Student: The target is Csm2, a CRISPR system Cms protein from Chlorobium, possibly just one domain of it.

Target sequence: MSEQNGDKSAYEREKELRSKLTDTFVLDYTPETYQAMIDTVKEYSGILVSGKYAITTTQLRNIYTSVKKAKKPKELLPLQVRLAYLAGRNESNPRFKALADTLSLLIRKVKTETQLEHFTEFFTALIAYQKYHEKFSSKKH

Starting minibinder, 75 residues: MDDEDFDLEDFLSSEDEEEFVERIKEFEEVMAELAQNKGGPGSRELRRELRRLLNWFQEVFERMDEEDEEEEEDS

Where does the binder sit?

Tutor: Its two helices lie against a mostly helical site that includes the target's Tyr29 to Tyr34, Thr58 to Lys68, and Glu117 to Phe136. All structures and binding outcomes here come from computation rather than measurement.

Student: The starting design is our first incumbent. True or false: with F27Q/Q58N, predicted binding falls below it.

Tutor: True, far below, and no reliable pose emerges. In the incumbent, binder Phe27 rests on the target's Glu121, Thr124 and Ala125, while binder Gln58 touches target Tyr64 and hydrogen-bonds to Lys68. Losing a ring or shortening an amide could each be costly.

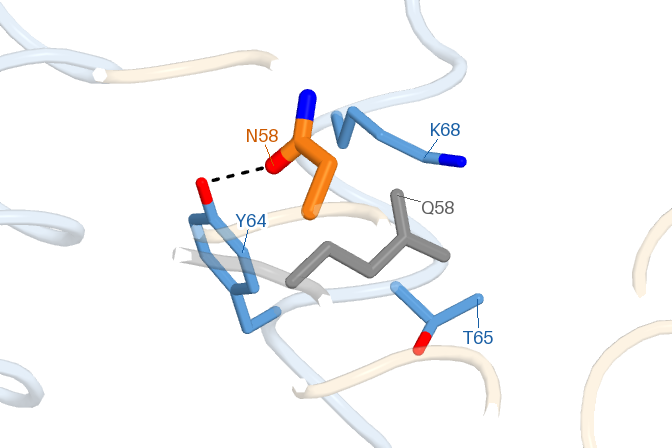
Q58N near target Tyr64, Thr65 and Lys68, with the old side chain gray, the new one orange and target residues blue. In every panel, a dashed line is a polar contact in that particular model; the discussion ignores those that don't recur across predictions.

Student: Does L54W/E62S favour or disfavour binding?

Tutor: It strongly disfavours predicted binding. Binder Trp54 touches the target's Thr120 and Thr124 but gives up leucine's contacts with Tyr64 and Lys68, and binder Ser62 only grazes target Arg61. Hydrogen bonds to target Lys68 and Thr58 also vanish, so the bulky ring may unsettle its neighbours.

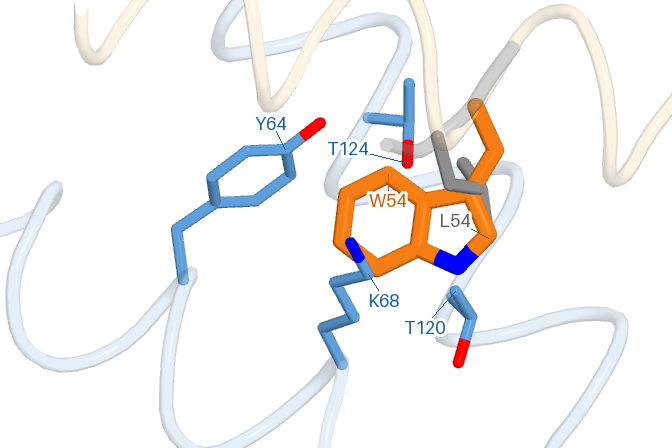
L54W with target Tyr64, Lys68, Thr120 and Thr124.

Student: Would L54Q/F61L make the binder worse or better?

Tutor: Better, by prediction, so this candidate becomes the incumbent. Binder Gln54 still lies against the target's Lys68 and Thr124, and adds a hydrogen bond to that threonine. Binder Leu61 keeps target Ile127 and Lys131 but drops the ring's contacts with Arg61, Tyr64 and Ala128. The new bond or a less crowded fit could be responsible.

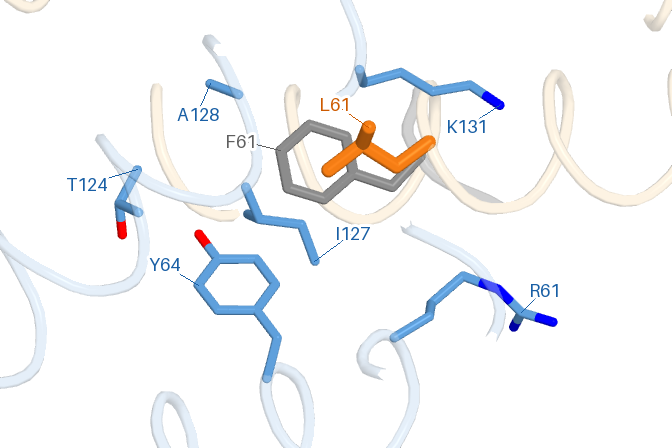
F61L among target Arg61, Tyr64, Thr124, Ile127, Ala128 and Lys131.

Student: True or false: L61Q/E67F is expected to bind less well than this new incumbent.

Tutor: True, by a wide margin, and the pose moves. Binder Gln61 loses target Ile127, a natural partner for a nonpolar side chain. Binder Phe67 forfeits glutamate's salt bridge with target Lys135 and finds no lasting replacement.

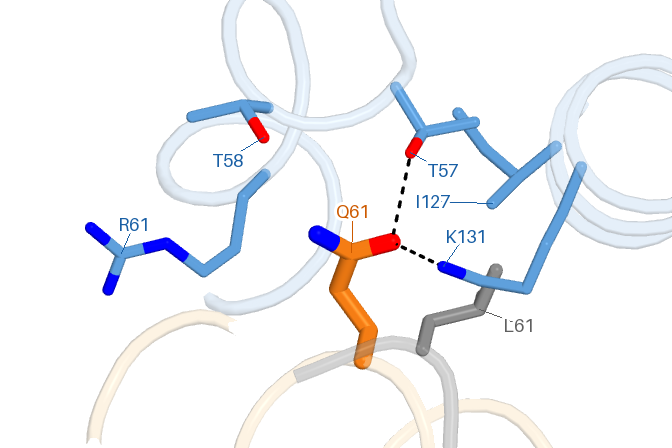
L61Q with target Thr57, Thr58, Arg61, Ile127 and Lys131.

Student: Comment on whether N55S/D65E favours binding.

Tutor: The model strongly disfavours it. Binder Ser55 keeps the hydrogen bond to target Lys68. Binder Glu65 adds hydrogen bonds around target Thr57 and Thr58 and retains the salt bridge to Arg61, but loses the one to Lys131. The longer acid may be misplaced, though these contacts hardly explain so large a drop.

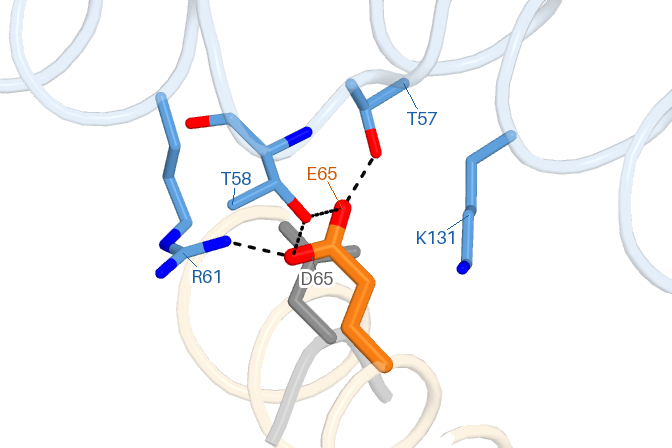
D65E with target Thr57, Thr58, Arg61 and Lys131.

Student: Hypothetically, is R47D/E62H worse or better?

Tutor: Much worse in the prediction, with no dependable pose. Binder Arg47 forms a salt bridge with target Glu117, which aspartate would probably repel. Histidine also removes the negative charge of binder Glu62 from beside target Arg61.

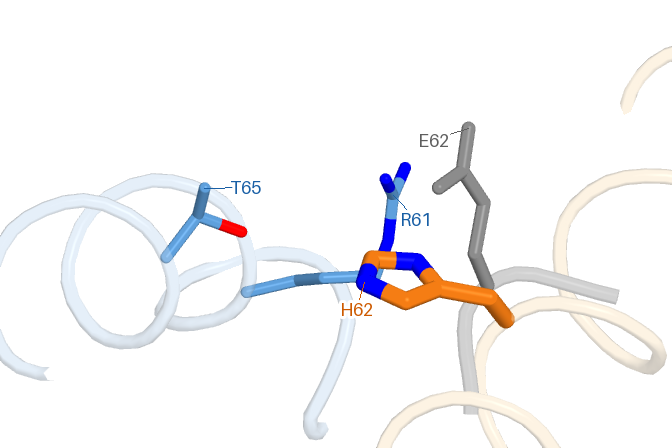
E62H overlaid on the incumbent's pose, with target Arg61 and Thr65.

Student: True or false: E17S/A32L lowers predicted binding.

Tutor: True, sharply, and the binder cannot be placed with confidence. Binder Glu17 hydrogen-bonds to the target's Tyr132, touches Phe136 and pairs with Lys140; serine is short and uncharged. Binder Ala32 just brushes target Tyr34, where leucine might not fit.

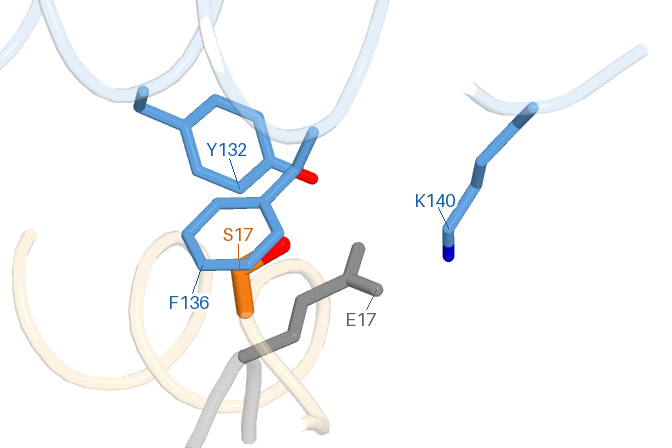
E17S overlaid on the incumbent's pose, with target Tyr132, Phe136 and Lys140.

Student: How does E28L/M64W affect binding?

Tutor: It heavily disfavours computed binding. The pose shifts, and neither new side chain holds a steady contact. In the incumbent, binder Glu28 hydrogen-bonds to target Tyr129, which leucine's side chain cannot do, and binder Met64 lies against target Lys131, Lys135 and Phe136. This pair alone cannot assign the blame.

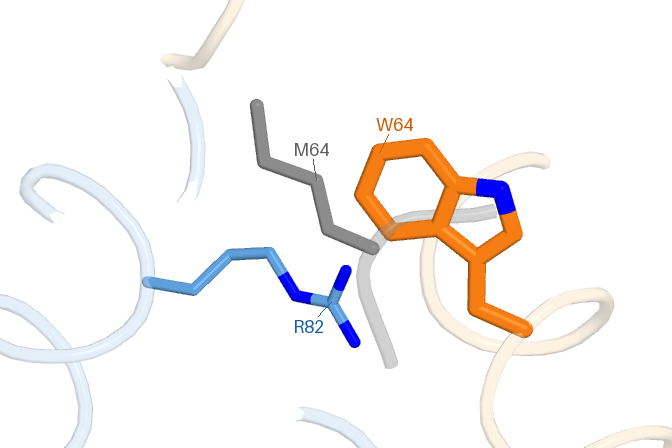
M64W with the old binder laid onto the new pose, and target Arg82.

Student: Would L12F/E17Q be worse or better?

Tutor: Worse, as modelled. Binder Leu12 scarcely reaches target Lys135, and phenylalanine finds no regular partner. Binder Gln17 loses the target's Tyr132 and Lys140, only skimming Phe136. Since glutamine is about the size of glutamate, the charge may matter.

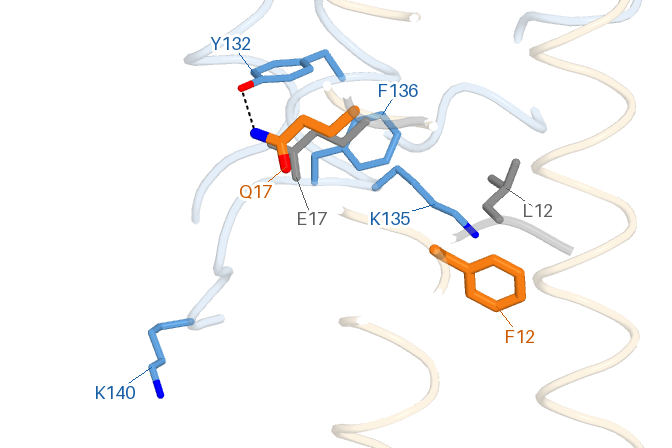
E17Q and L12F with target Tyr132, Lys135, Phe136 and Lys140.

Student: True or false: I24F/D68L is predicted to trail the incumbent.

Tutor: True, by far, and no convincing pose results. Binder Ile24 nestles against the target's Tyr129 and Tyr132, where a ring may be too bulky. Replacing binder Asp68 relieves a like-charge approach to target Glu134 but removes the acid that pairs with Lys131 and Lys135.

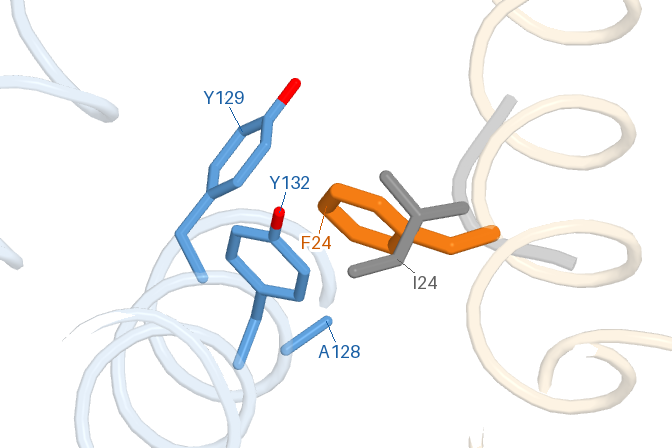
I24F with target Ala128, Tyr129 and Tyr132.

Student: Does E28L/A32L favour binding or disfavour it?

Tutor: Predictions strongly disfavour it, and the placement is unreliable. Binder position 28 again loses the group that bonds to target Tyr129, and position 32 gains bulk beside target Tyr34. Both substitutions have appeared in other poor pairs, but neither is tested alone.

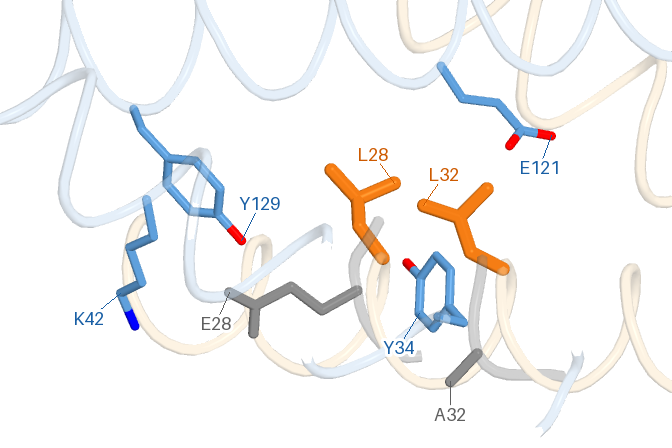
E28L and A32L overlaid on the incumbent's pose, with target Tyr34, Lys42, Glu121 and Tyr129.

Student: Suppose A35K/K38L: worse or better?

Tutor: Far worse, computationally. Binder Lys38, in the loop, hydrogen-bonds to the target's Tyr29 and His118 and pairs with Glu121; leucine only touches target Pro31. Binder Lys35 takes over the bonds to Tyr29 and Glu121, but not His118. Moving the charge apparently fails to replace the loop's grip.

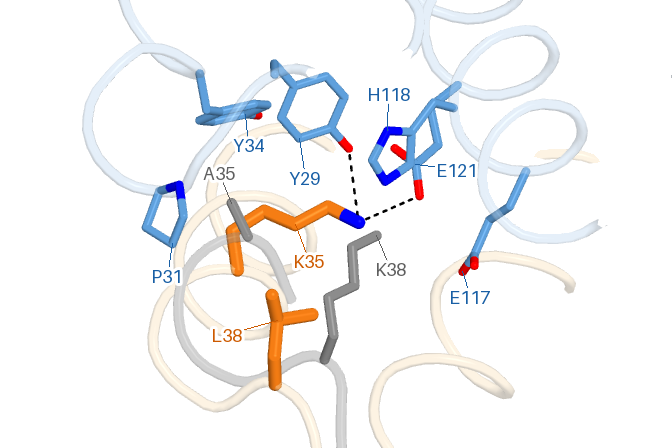
A35K and K38L with target Tyr29, Pro31, Tyr34, Glu117, His118 and Glu121.

Student: True or false: with Q58L/M64W, expected binding no longer matches the incumbent's or exceeds it.

Tutor: False; it is predicted to bind better, and becomes the incumbent. Binder Leu58 trades a hydrogen bond to target Lys68 for packing across Arg61, Tyr64, Thr65 and Lys68, whose carbon-rich parts can form a nonpolar bed. Binder Trp64 keeps target Lys131 and Lys135 but loses Phe136. Leucine looks the likelier contributor, though that is inference. Tryptophan is evidently acceptable here, casting more suspicion on E28L in their earlier pairing.

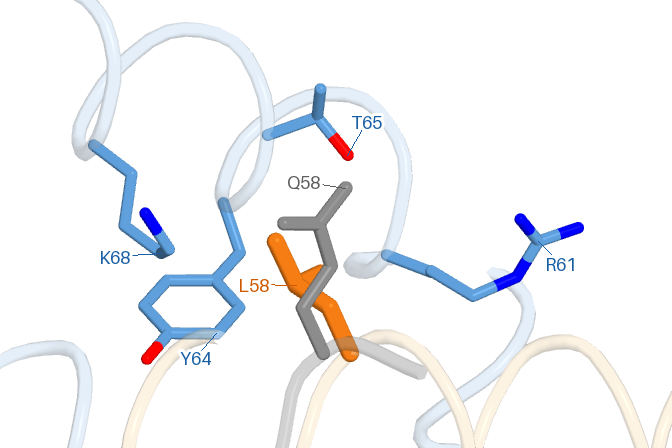
Q58L with target Arg61, Tyr64, Thr65 and Lys68.

Student: Comment on what K38R/D74A does for binding.

Tutor: It neither favours nor disfavours predicted binding much, so the incumbent stays. Binder Arg38 preserves the salt bridges to the target's Glu117 and Glu121 and hydrogen-bonds to Tyr29 and His118, suggesting either positive side chain serves. Binder position 74 has no consistent contact before or after.

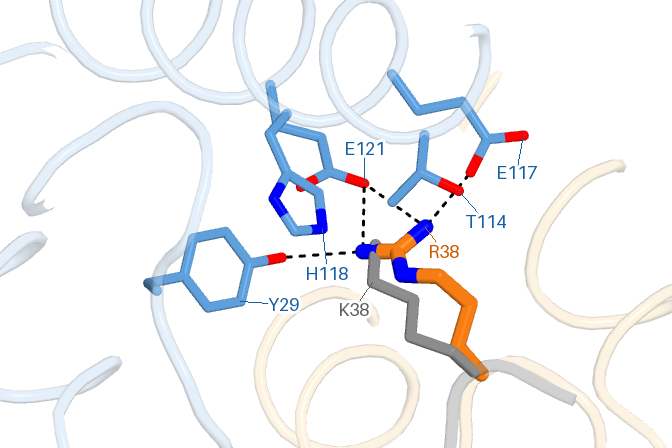
K38R with target Tyr29, Thr114, Glu117, His118 and Glu121.

Student: Hypothetically, would E28N/R47K be worse or better?

Tutor: The prediction is worse. Binder Asn28 still hydrogen-bonds to target Tyr129, but loses its packing there and glutamate's salt bridge to target Lys42. Binder Lys47 keeps the salt bridge to target Glu117 without arginine's packing. Retaining one polar bond at each position seems insufficient.

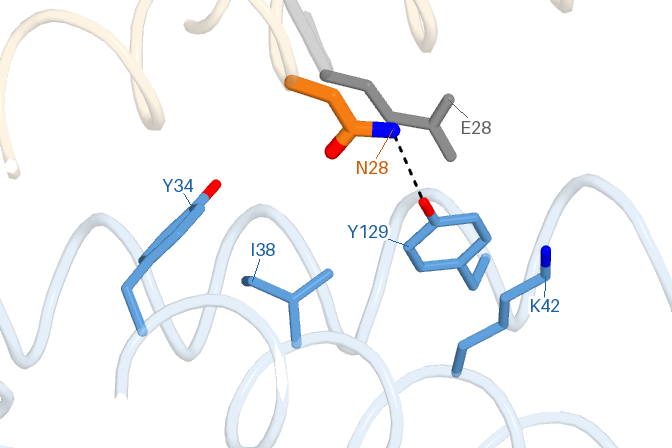
E28N with target Tyr34, Ile38, Lys42 and Tyr129.

Student: True or false: F20V/L58D weakens modelled binding.

Tutor: True, greatly, leaving no trustworthy pose. Binder Phe20 lies against the target's Lys131 and Tyr132, which valine may not reach. Binder Asp58 has positive target residues nearby, Arg61 and Lys68, but offers little of leucine's nonpolar surface.

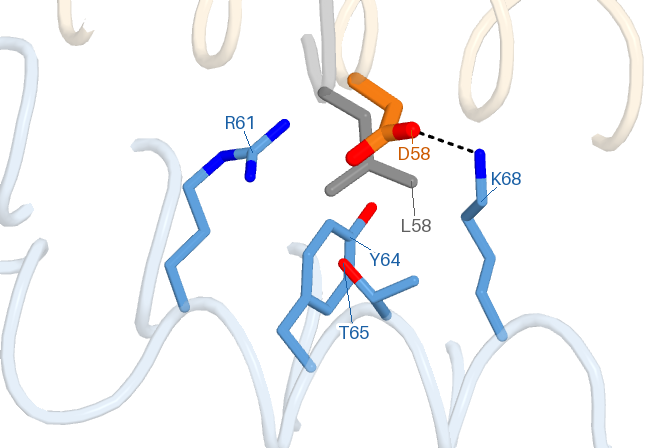
L58D with target Arg61, Tyr64, Thr65 and Lys68.

Student: Is binding favoured or disfavoured by F57R/L61F?

Tutor: Strongly disfavoured in the model, with the pose left uncertain. Binder Phe57 covers the target's Thr124 and Ala128, an awkward place to bury a charge. Phenylalanine at binder position 61 allowed a pose in the starting design, so arginine is the stronger suspect, although the surroundings have since changed.

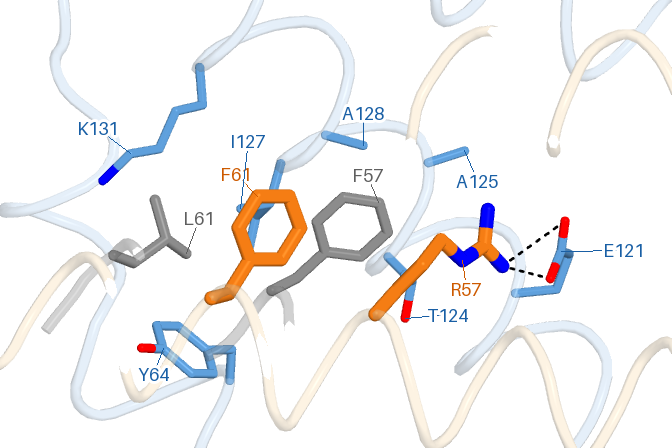
L61F and F57R with target Tyr64, Glu121, Thr124, Ala125, Ile127, Ala128 and Lys131.

Student: Would F27H/A35S make it worse or better?

Tutor: Neither; predicted binding is about the same, and the incumbent stays. Binder His27 keeps target Thr124 and exchanges Ala125 for Glu121, so another flat ring seems adequate. Binder Ser35 leaves the target's Tyr29 and Tyr34 for Pro31.

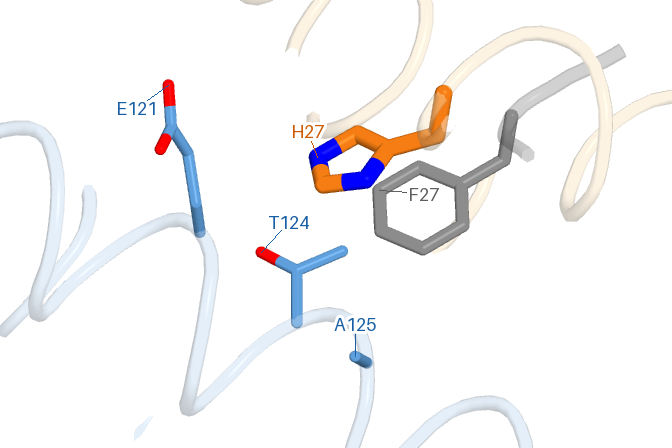
F27H with target Glu121, Thr124 and Ala125.

Student: Which design comes out best overall?

Tutor: The one carrying L54Q/Q58L/F61L/M64W. It has a confidently modelled interface and is predicted to bind far better than the start.

Final sequence: MDDEDFDLEDFLSSEDEEEFVERIKEFEEVMAELAQNKGGPGSRELRRELRRLQNWFLEVLERWDEEDEEEEEDS

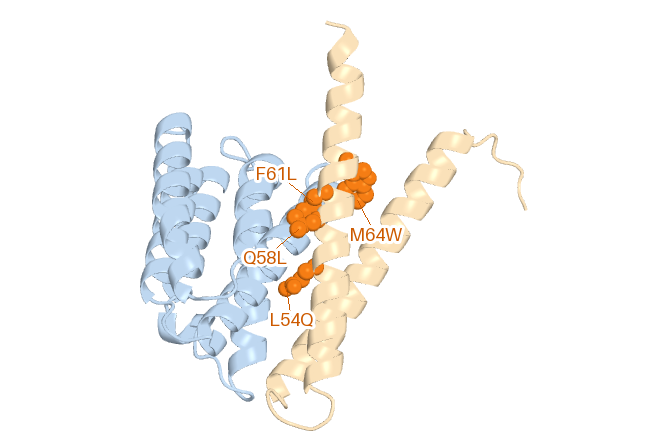
The final complex, with the target pale blue, the binder pale orange and side chains that differ from the start as orange spheres.

Student: What does this target want from a binder?

Tutor: The predictions favour a largely nonpolar centre. Binder Phe20, Ile24, Phe27 and Phe57 cover the target helix from Thr124 to Tyr132, with histidine tolerated at 27. Binder Leu58 and Leu61 pack around target Tyr64 and Ile127 respectively, Trp64 lies on target Lys131 and Lys135, and Gln54 hydrogen-bonds to target Thr124.

Around that centre, they favour matched charges: binder Glu28 for target Lys42 and Tyr129, Asp65 for target Arg61 and Thr58, and Arg47 plus lysine or arginine at 38 for the target's acidic Glu117 and Glu121. They also favour keeping binder Glu17, near target Phe136.

They argue against charges at binder positions 57 and 58, added bulk at 24, 32 and 54, shrinking 20, making 61 polar, and removing or relocating those edge charges. Because every candidate changes two residues, each single-position preference remains an inference.